# Editing an antibody Fv against FeoA

The target is ferrous iron transport system protein FeoA, from Sphingomonadales: MRLSDLPLRKAAHISEIDWSSLGEAEAKRLRELGFDEGVAIEALHSGSFFSRDPIAFRVGRMTVAIRRAQASAIRVALA

The starting Fv, with heavy (HC) and light (LC) chains each numbered sequentially: VH: EVQLQQSGTVLARPGASVKMSCEASGYTFTDSSFHWVKQRPGQGLEWIGAINPEKGKISYIQKFKGKAKLTAVTSTTSVYMELSSLTNEDSAVYYCTLLIHETMQVYWGQGTLVTVSA VL: EIVLTQSPVTLSVTPGDSVSLSCRASRDSASMLHWFQQTSHESPRLLIKYASITDSGIPSRFSGSGSGTDFTLSINSVETEDFGMYFCQQETEETATFGGGTKLEIK

Predicted starting complex, target first:
């Protein structure tokens, strides 16, 4: 499933990242934050103030926030 | 460059109402929310409420329900806050802020000073 | 409504010192925790968003860390322009709350 569709508080791991669909700066930032195949990931919070963006995730041991559009470039498998 | 321009200083009597404005310029209308923050002299920040003009949605912290009223004019990117039944406790600087959700960018207005004197 | 407790209330330091400011939430905020700086009588500015993301244009000496209920703002080698108030803010889907603030002052 796409990371953008991962239910809150469900444990998963990254199965695939479509790096080419991301902007160059966005791809660089995600690599630096440790996004990679096999990394544990969990959705923590989705949107605020009547918006669907951003989504907060636990990635490995870090917490990050990304847009739904960026999350859609990432596929996950449930644990 | 995004800028928030707030309306000028208000001198008011207890029991009156005040309506202040916040006008955004330099941005394309996007998925965003406007927030209002109170700061009394020498005090910290208090969050009052937010309005998402595109969605027509409004929220308030409990303390300010019935006290503050937020409205927006989507065609001009202007938002307003009305404070009713003013007391000395309402004397503060009131900031508007703009949160652009897609980019996670936050902008602050210069503040509106409200002074309520008995 | 989440309560944010900031400590210390006041921190007196000499320029060049490195410091850490604490923000504790009454419950897990899912890292929807932000840090703002207010120097002099000017409007606050965002420093750190979502616990650890430095906002654009913020000097690299500022960093944020923490998760769950315990969050830290770190300033590596304080500069004279850094003295002022620091507020954490937690947001929910519809509301937000500020902490009481930490005053960073010159020793």
């Amino acid at each position: 499933m796409r990371l953008s569709d991962l239910p809150l508080r469900k444990a998963a791991h990254i199965s695939e990242i479509d790096w080419s669909s991301l902007g160059e700066a966005e791809a660089k930032r995600l690599r630096e934050l440790g996004f990679d195949e096999g990394v544990a990931i969990e959705a923590l919070h989705s949107g605020s103030f009547f918006s669907r963006d951003p989504i907060a995730f636990r990635v490995g041991r870090m917490t990050v926030a990304i847009r739904r559009a960026q999350a859609s470039a990432i596929r996950v498998a449930l644990a | 460059e995004v800028q928030l321009q707030q309306s000028g200083t208000v001198l008011a009597r207890p029991g009156a109402s005040v309506k202040m404005s916040c006008e955004a310029s330099g941005y394309t209308f996007t998925d965003s929310s406007f927030h209002w923050v109170k700061q009394r002299p020498g005090q910290g920040l208090e969050w009052i409420g937010a309005i998402n003009p595109e969605k027509g949605k409004i929220s308030y912290i409990q303390k300010f329900k019935g006290k503050a009223k937020l409205t927006a004019v989507t065609s001009t990117t202007s938002v307003y806050m009305e404070l009713s039944s003013l007391t000395n406790e309402d004397s503060a600087v009131y900031y508007c802020t703009l949160l652009i959700h897609e980019t996670m960018q936050v902008y602050w207005g210069q503040g509106t000073l409200v002074t309520v004197s008995a | 409504e989440i309560v944010l407790t900031q400590s210390p209330v006041t921190l007196s330091v000499t320029p060049g010192d490195s410091v850490s400011l604490s923000c504790r939430a009454s419950r897990d905020s899912a890292s929807m925790l932000h840090w703002f700086q207010q120097t002099s009588h000017e409007s606050p500015r965002l420093l750190i968003k979502y616990a650890s993301i430095t906002d654009s244009g913020i000097p690299s000496r500022f960093s944020g860390s923490g998760s769950g209920t315990d969050f830290t703002l770190s300033i590596n080698s304080v500069e004279t322009e850094d003295f002022g108030m620091y507020f954490c803010q937690q947001e929910t889907e519809e509301t937000a709350t500020f902490g009481g603030g930490t005053k960073l002052e010159i020793k």

All structures and binding outcomes here are computed predictions, not measurements.

## Variant 1

For HC Lys57Arg with LC Ser31Val, which way does predicted binding move?

Sharply upward. In CDR-L1, Ser31 hydrogen-bonds to target Thr63, whereas Val31 packs against both Thr63 and Ala65, a strand surface that plausibly suits a nonpolar group. In CDR-H2, arginine lies against target Phe50 as lysine does. Contacts shift elsewhere too, and this pair alone cannot apportion credit. The variant becomes the template, the best design so far and the basis for further edits.

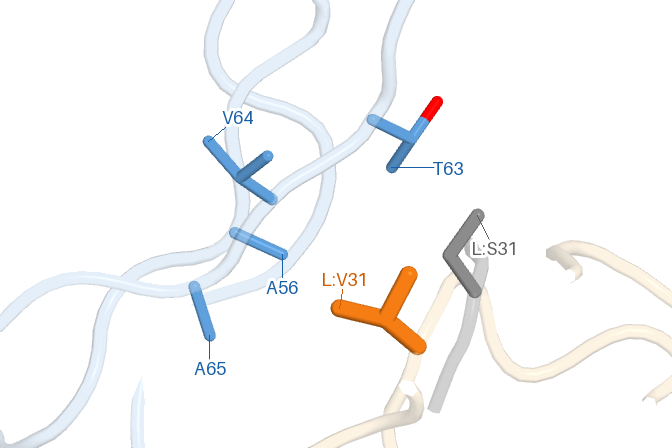
LC Ser31Val beside target Ala56, Thr63, Val64 and Ala65, with the old side chain gray, the new one orange and target residues blue. These views use one predicted model apiece and draw its polar contacts as dashes; some don't hold up in repeat predictions, and the text doesn't count them.

## Variant 2

Does HC Ser33Ala favour binding or disfavour it?

The prediction disfavours it. Both side chains at this CDR-H1 position only graze target Phe49, and HC His101 even gains a hydrogen bond to that residue's backbone. The contacts do not explain the decline. The template keeps serine.

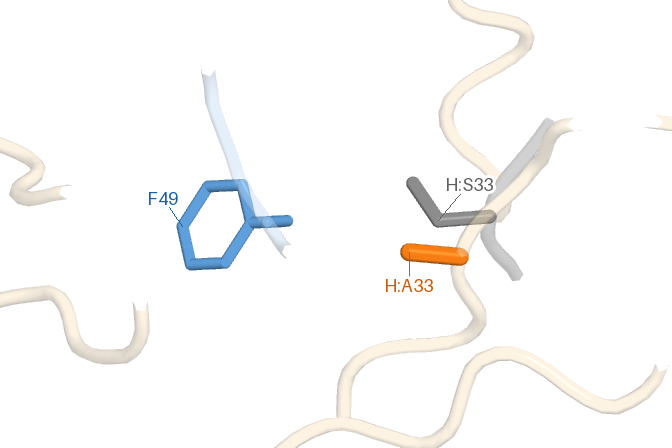
HC Ser33Ala beside target Phe49.

## Variant 3

Is HC Asp31Ser with LC Glu91Ile affinity-enhancing, affinity-reducing or neutral?

Affinity-reducing, as modelled, so the template stands. In CDR-H1, Ser31 keeps the hydrogen bond to target Ser51 and removes a like charge near target Asp53, but packs less. In CDR-L3, Ile91 still meets target Phe49 but cannot make glutamate's hydrogen bond to target Ser48. HC His101 also loses Ser48, so poorer anchoring of this target loop may be the cost.

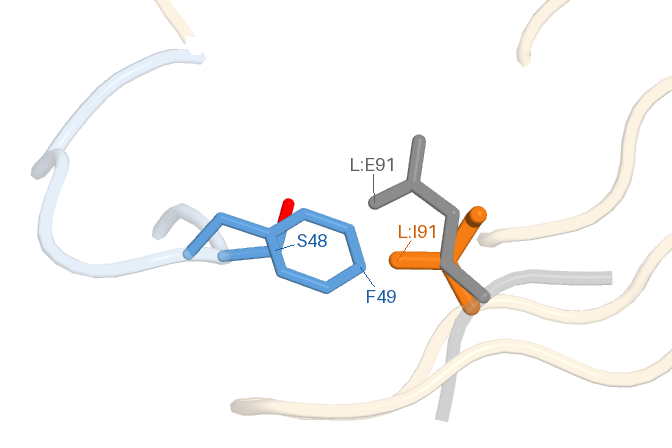
LC Glu91Ile beside target Ser48 and Phe49.

## Variant 4

Is the variant with LC Ala30Ile and LC Thr92Ile expected to bind worse?

No, better. Ala30 in CDR-L1 only brushes the target, while Ile30 rests on strand residues Leu44 and His45. In CDR-L3, Thr92 has no lasting contact, while Ile92 reaches target His45. The larger nonpolar side chains probably cover this patch more fully, though their shares are unknown. Both join the template.

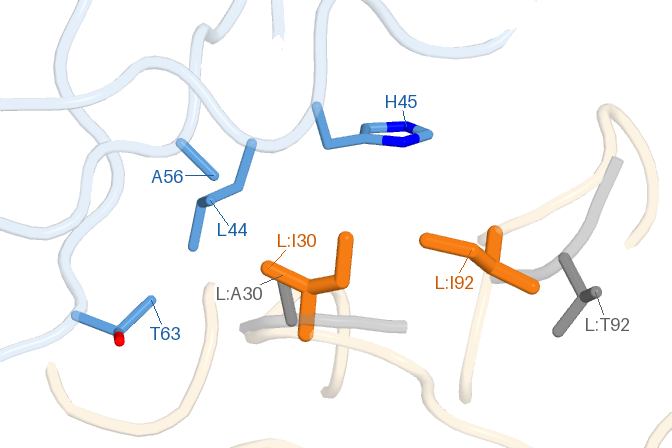
LC Ala30Ile and LC Thr92Ile beside target Leu44, His45, Ala56 and Thr63.

## Variant 5

How would binding shift with LC Glu91Gly and LC Ile92Ser?

It would likely weaken greatly. Gly91 hydrogen-bonds to target Ser48 through its backbone but has no side chain to set against target Phe49, and Ser92 nearly loses target His45. HC Asp31 and Asn52 also lose their hydrogen bonds to the target loop. Shrinking two CDR-L3 neighbours probably removes too much support, and neither edit is kept.

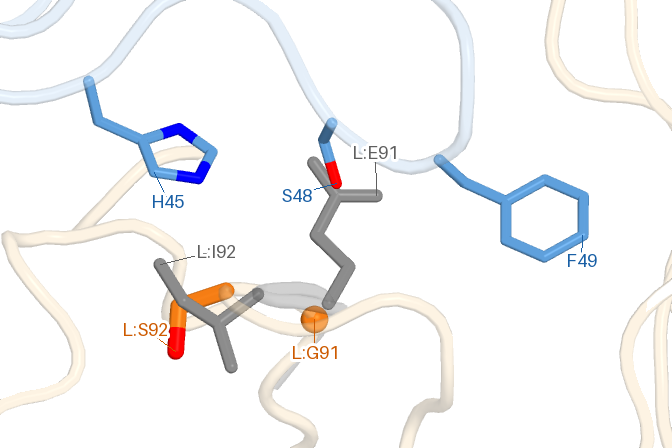
LC Glu91Gly and LC Ile92Ser beside target His45, Ser48 and Phe49.

## Variant 6

Does the binder bind better with LC Ser52Asn?

Yes, it is predicted to. The template's Ser52, in CDR-L2, makes no consistent contact, whereas Asn52 hydrogen-bonds to the backbone of target Thr63. The longer amide seems to reach the strand more reliably, outweighing the lost contact between LC Val31 and target Ala65. Asn52 enters the template.

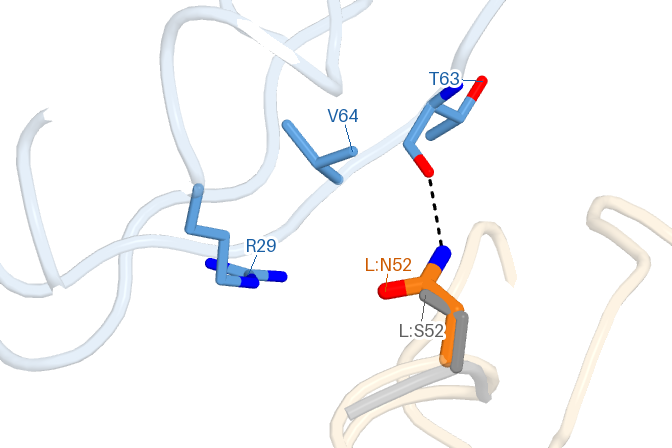
LC Ser52Asn beside target Arg29, Thr63 and Val64.

## Variant 7

In which direction do HC Asn52Arg and LC Glu93Ser move predicted binding?

Downward, so the template is unchanged. In CDR-H2, Arg52 still lies against target Phe50, but its hydrogen bond goes to the backbone of Phe50 instead of Phe49. HC His101 loses target Ser48. Neither residue at LC 93, in CDR-L3, holds a contact, which makes the bulky arginine the likelier cause.

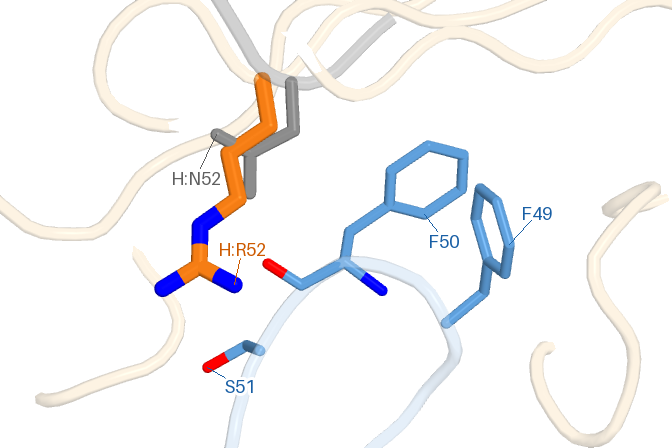
HC Asn52Arg beside target Phe49, Phe50 and Ser51.

## Variant 8

Do HC Asn52Arg and LC Glu94Ser together favour binding?

They strongly disfavour it in the model and are dropped. Arg52 again bonds to the target's Phe50 backbone, and CDR-L3 position 94 switches from target Phe50 to Phe49. Phe49 loses its packing against HC His35, Trp47 and Ala50. Displacing this ring from its pocket probably costs more than the new contacts around Phe50 return.

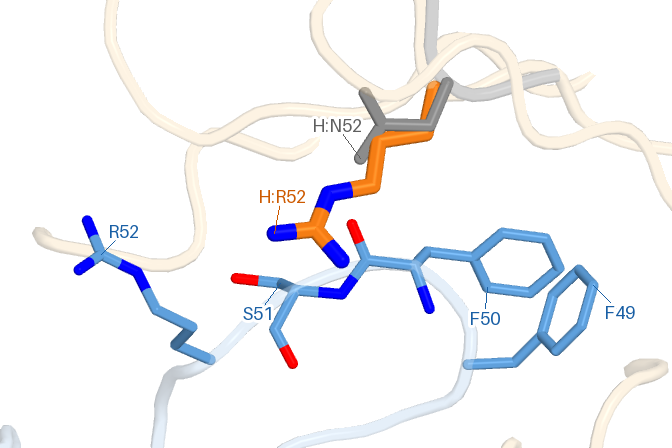
HC Asn52Arg beside target Phe49, Phe50, Ser51 and Arg52.

## Variant 9

Does HC Glu102Asp enhance affinity, reduce it or leave it alone?

It is computed to be neutral. Glu102 in CDR-H3 skims target Asp53 and Arg67. The shorter Asp102 keeps the charge and hydrogen-bonds to Arg67 through its own backbone, with no evident benefit. The template retains glutamate.

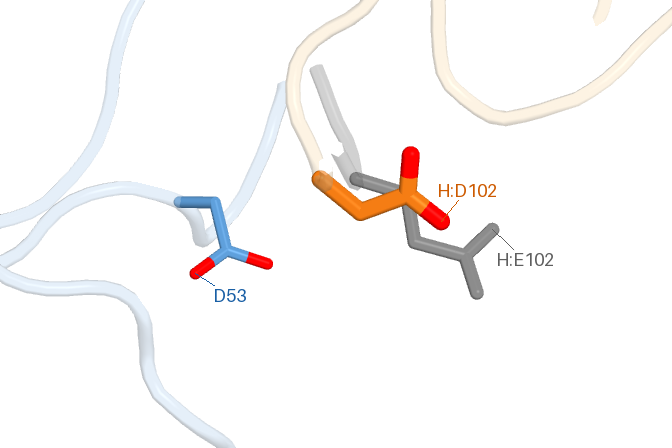
HC Glu102Asp beside target Asp53.

## Variant 10

Will the variant with HC Asp31Thr and HC Ser33His bind worse?

Yes, according to the prediction, and the template stays. Thr31 gives up the hydrogen bond to target Ser51. His33 presses on target Phe49, which serine only grazes, but HC Asn52 loses its bond to that residue's backbone. The added packing apparently fails to repay two lost polar anchors.

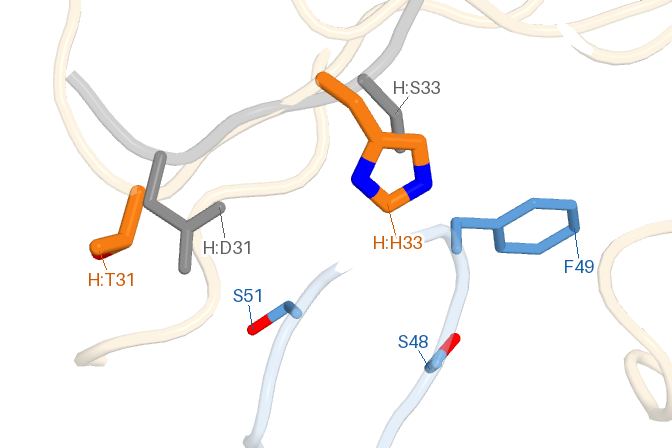
HC Ser33His and HC Asp31Thr beside target Ser48, Phe49 and Ser51.

## Variant 11

How would binding respond to HC Arg57Lys with HC Thr103Gln?

It would probably not shift. Lysine, like arginine, offers a long chain to target Phe50, and either residue at CDR-H3 position 103 only skims target Arg67. A new bond from HC Lys55 to the Phe50 backbone brings no clear gain. Neither edit is adopted.

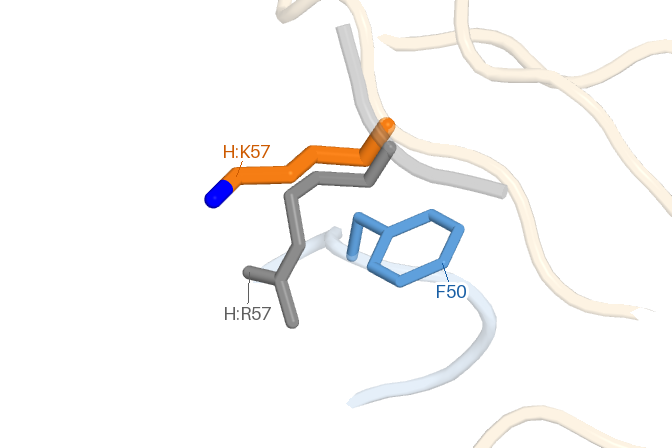
HC Arg57Lys beside target Phe50.

## Variant 12

Is binding better with LC Glu93Lys?

No, it is predicted to be about the same. Neither side chain engages the target consistently, which may be why even a charge reversal is tolerated. The template keeps Glu93.

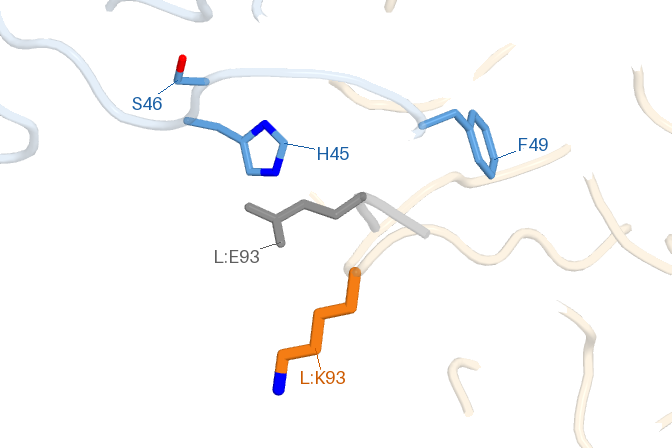
LC Glu93Lys beside target His45, Ser46 and Phe49.

## Variant 13

Which way does computed binding go with LC Asn52Asp and LC Glu93Asp?

Downward, and the template remains. Asp52 forms a salt bridge with Arg29 on a target helix but loses the bond to the target's Thr63 backbone. LC framework Ser67 loses Thr63 too, while position 93 stays out of contact. Aspartate lacks asparagine's hydrogen-bond donor, and the salt bridge seems a poor substitute.

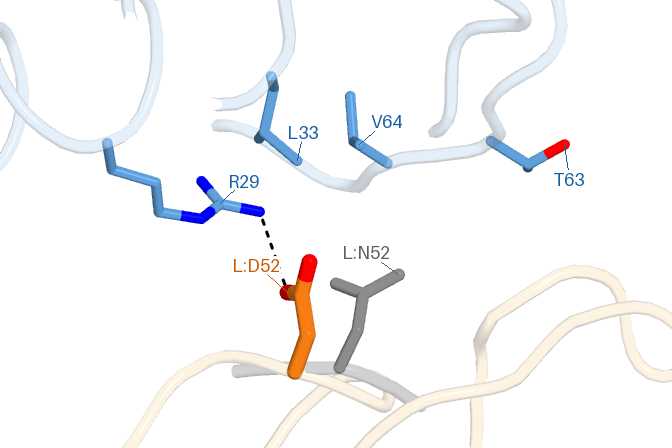
LC Asn52Asp beside target Arg29, Leu33, Thr63 and Val64.

## Variant 14

Does HC Arg57Lys alone favour binding or disfavour it?

Neither, the model suggests. Both side chains rest on target Phe50, and the template keeps arginine. Since this reverses one edit of variant 1 at no apparent cost, LC Ser31Val probably supplied most of that gain.

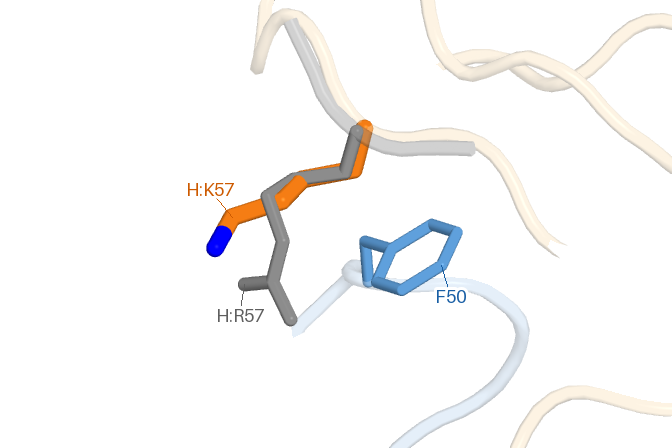
HC Arg57Lys beside target Phe50.

## Variant 15

Is HC Arg57Gly with LC Glu94Ser affinity-enhancing, affinity-reducing or neutral?

Neutral in the prediction, so the template holds. Gly57 almost abandons target Phe50, while Ser94 keeps that contact and adds target Phe49. The edits may offset each other, or both positions may be permissive. Tolerance of Ser94 here casts further suspicion on HC Arg52 in variant 8.

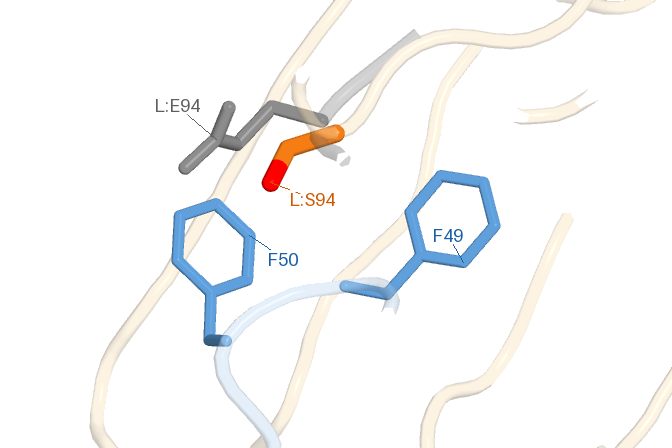
LC Glu94Ser beside target Phe49 and Phe50.

## Variant 16

Is the variant with HC Ser33Leu and HC Arg57Leu going to bind worse?

Yes, it is expected to, and both edits are left out. Leu57 keeps the contact with target Phe50, and Leu33 now meets both target phenylalanines. However, HC Asn52 loses its hydrogen bond and packing, and HC His101 its packing on target Ser48. With position 57 tolerant elsewhere, Leu33 may be disturbing its neighbours, though crowding cannot explain the earlier alanine result.

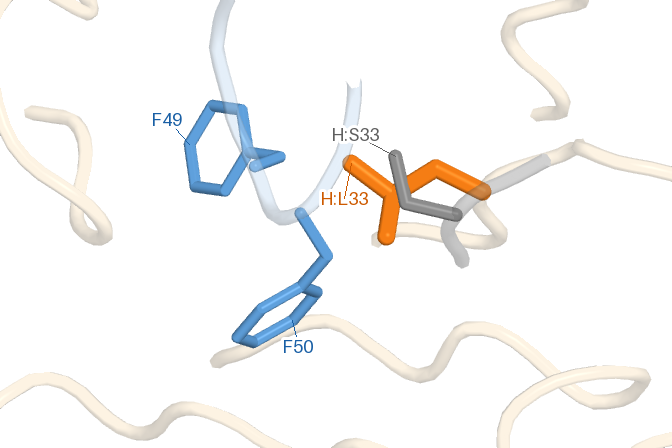
HC Ser33Leu beside target Phe49 and Phe50.

## The final design and what FeoA asks of a binder

The best design is variant 6, predicted to bind far better than the start. It carries HC Lys57Arg and LC Ala30Ile, Ser31Val, Ser52Asn and Thr92Ile: VH: EVQLQQSGTVLARPGASVKMSCEASGYTFTDSSFHWVKQRPGQGLEWIGAINPEKGRISYIQKFKGKAKLTAVTSTTSVYMELSSLTNEDSAVYYCTLLIHETMQVYWGQGTLVTVSA VL: EIVLTQSPVTLSVTPGDSVSLSCRASRDSIVMLHWFQQTSHESPRLLIKYANITDSGIPSRFSGSGSGTDFTLSINSVETEDFGMYFCQQEIEETATFGGGTKLEIK

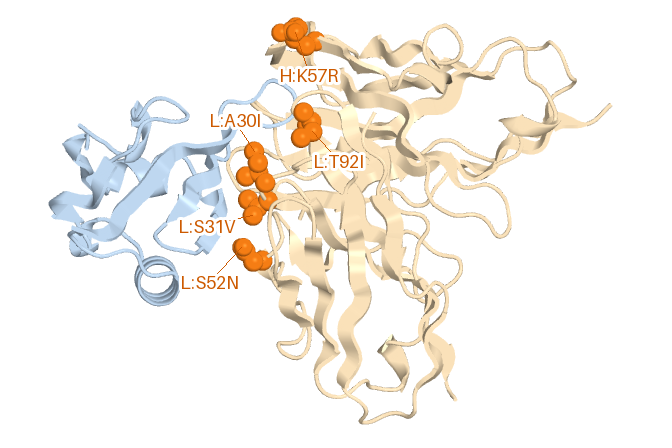
The whole final complex, with the target pale blue, the binder pale orange and side chains that differ from the start as orange spheres.

On the target's strands, the predictions favour branched nonpolar side chains: LC Ile30 against Leu44 and His45, and LC Val31 against Thr63. LC Ile92 arrives together with Ile30, but its His45 contact does not persist in the final model. At LC 52, a neutral amide that reaches the target's Thr63 backbone is preferred.

Around the target's loop, they favour keeping Phe49 seated against HC His35, Trp47, Ala50 and His101 and LC Glu91. Polar side chains appear to secure it: HC Asp31 bonds to target Ser51, HC Asn52 to the Phe49 backbone, and HC His101 and LC Glu91 to Ser48. HC 57, 102 and 103 and LC 93 tolerate some change.

The predictions argue against replacing HC Ser33 and, on the evidence of paired edits, against arginine at HC 52, aspartate at LC 52 and shrinking LC 91 and 92 together. They favour added packing that leaves the existing pocket and its polar anchors in place.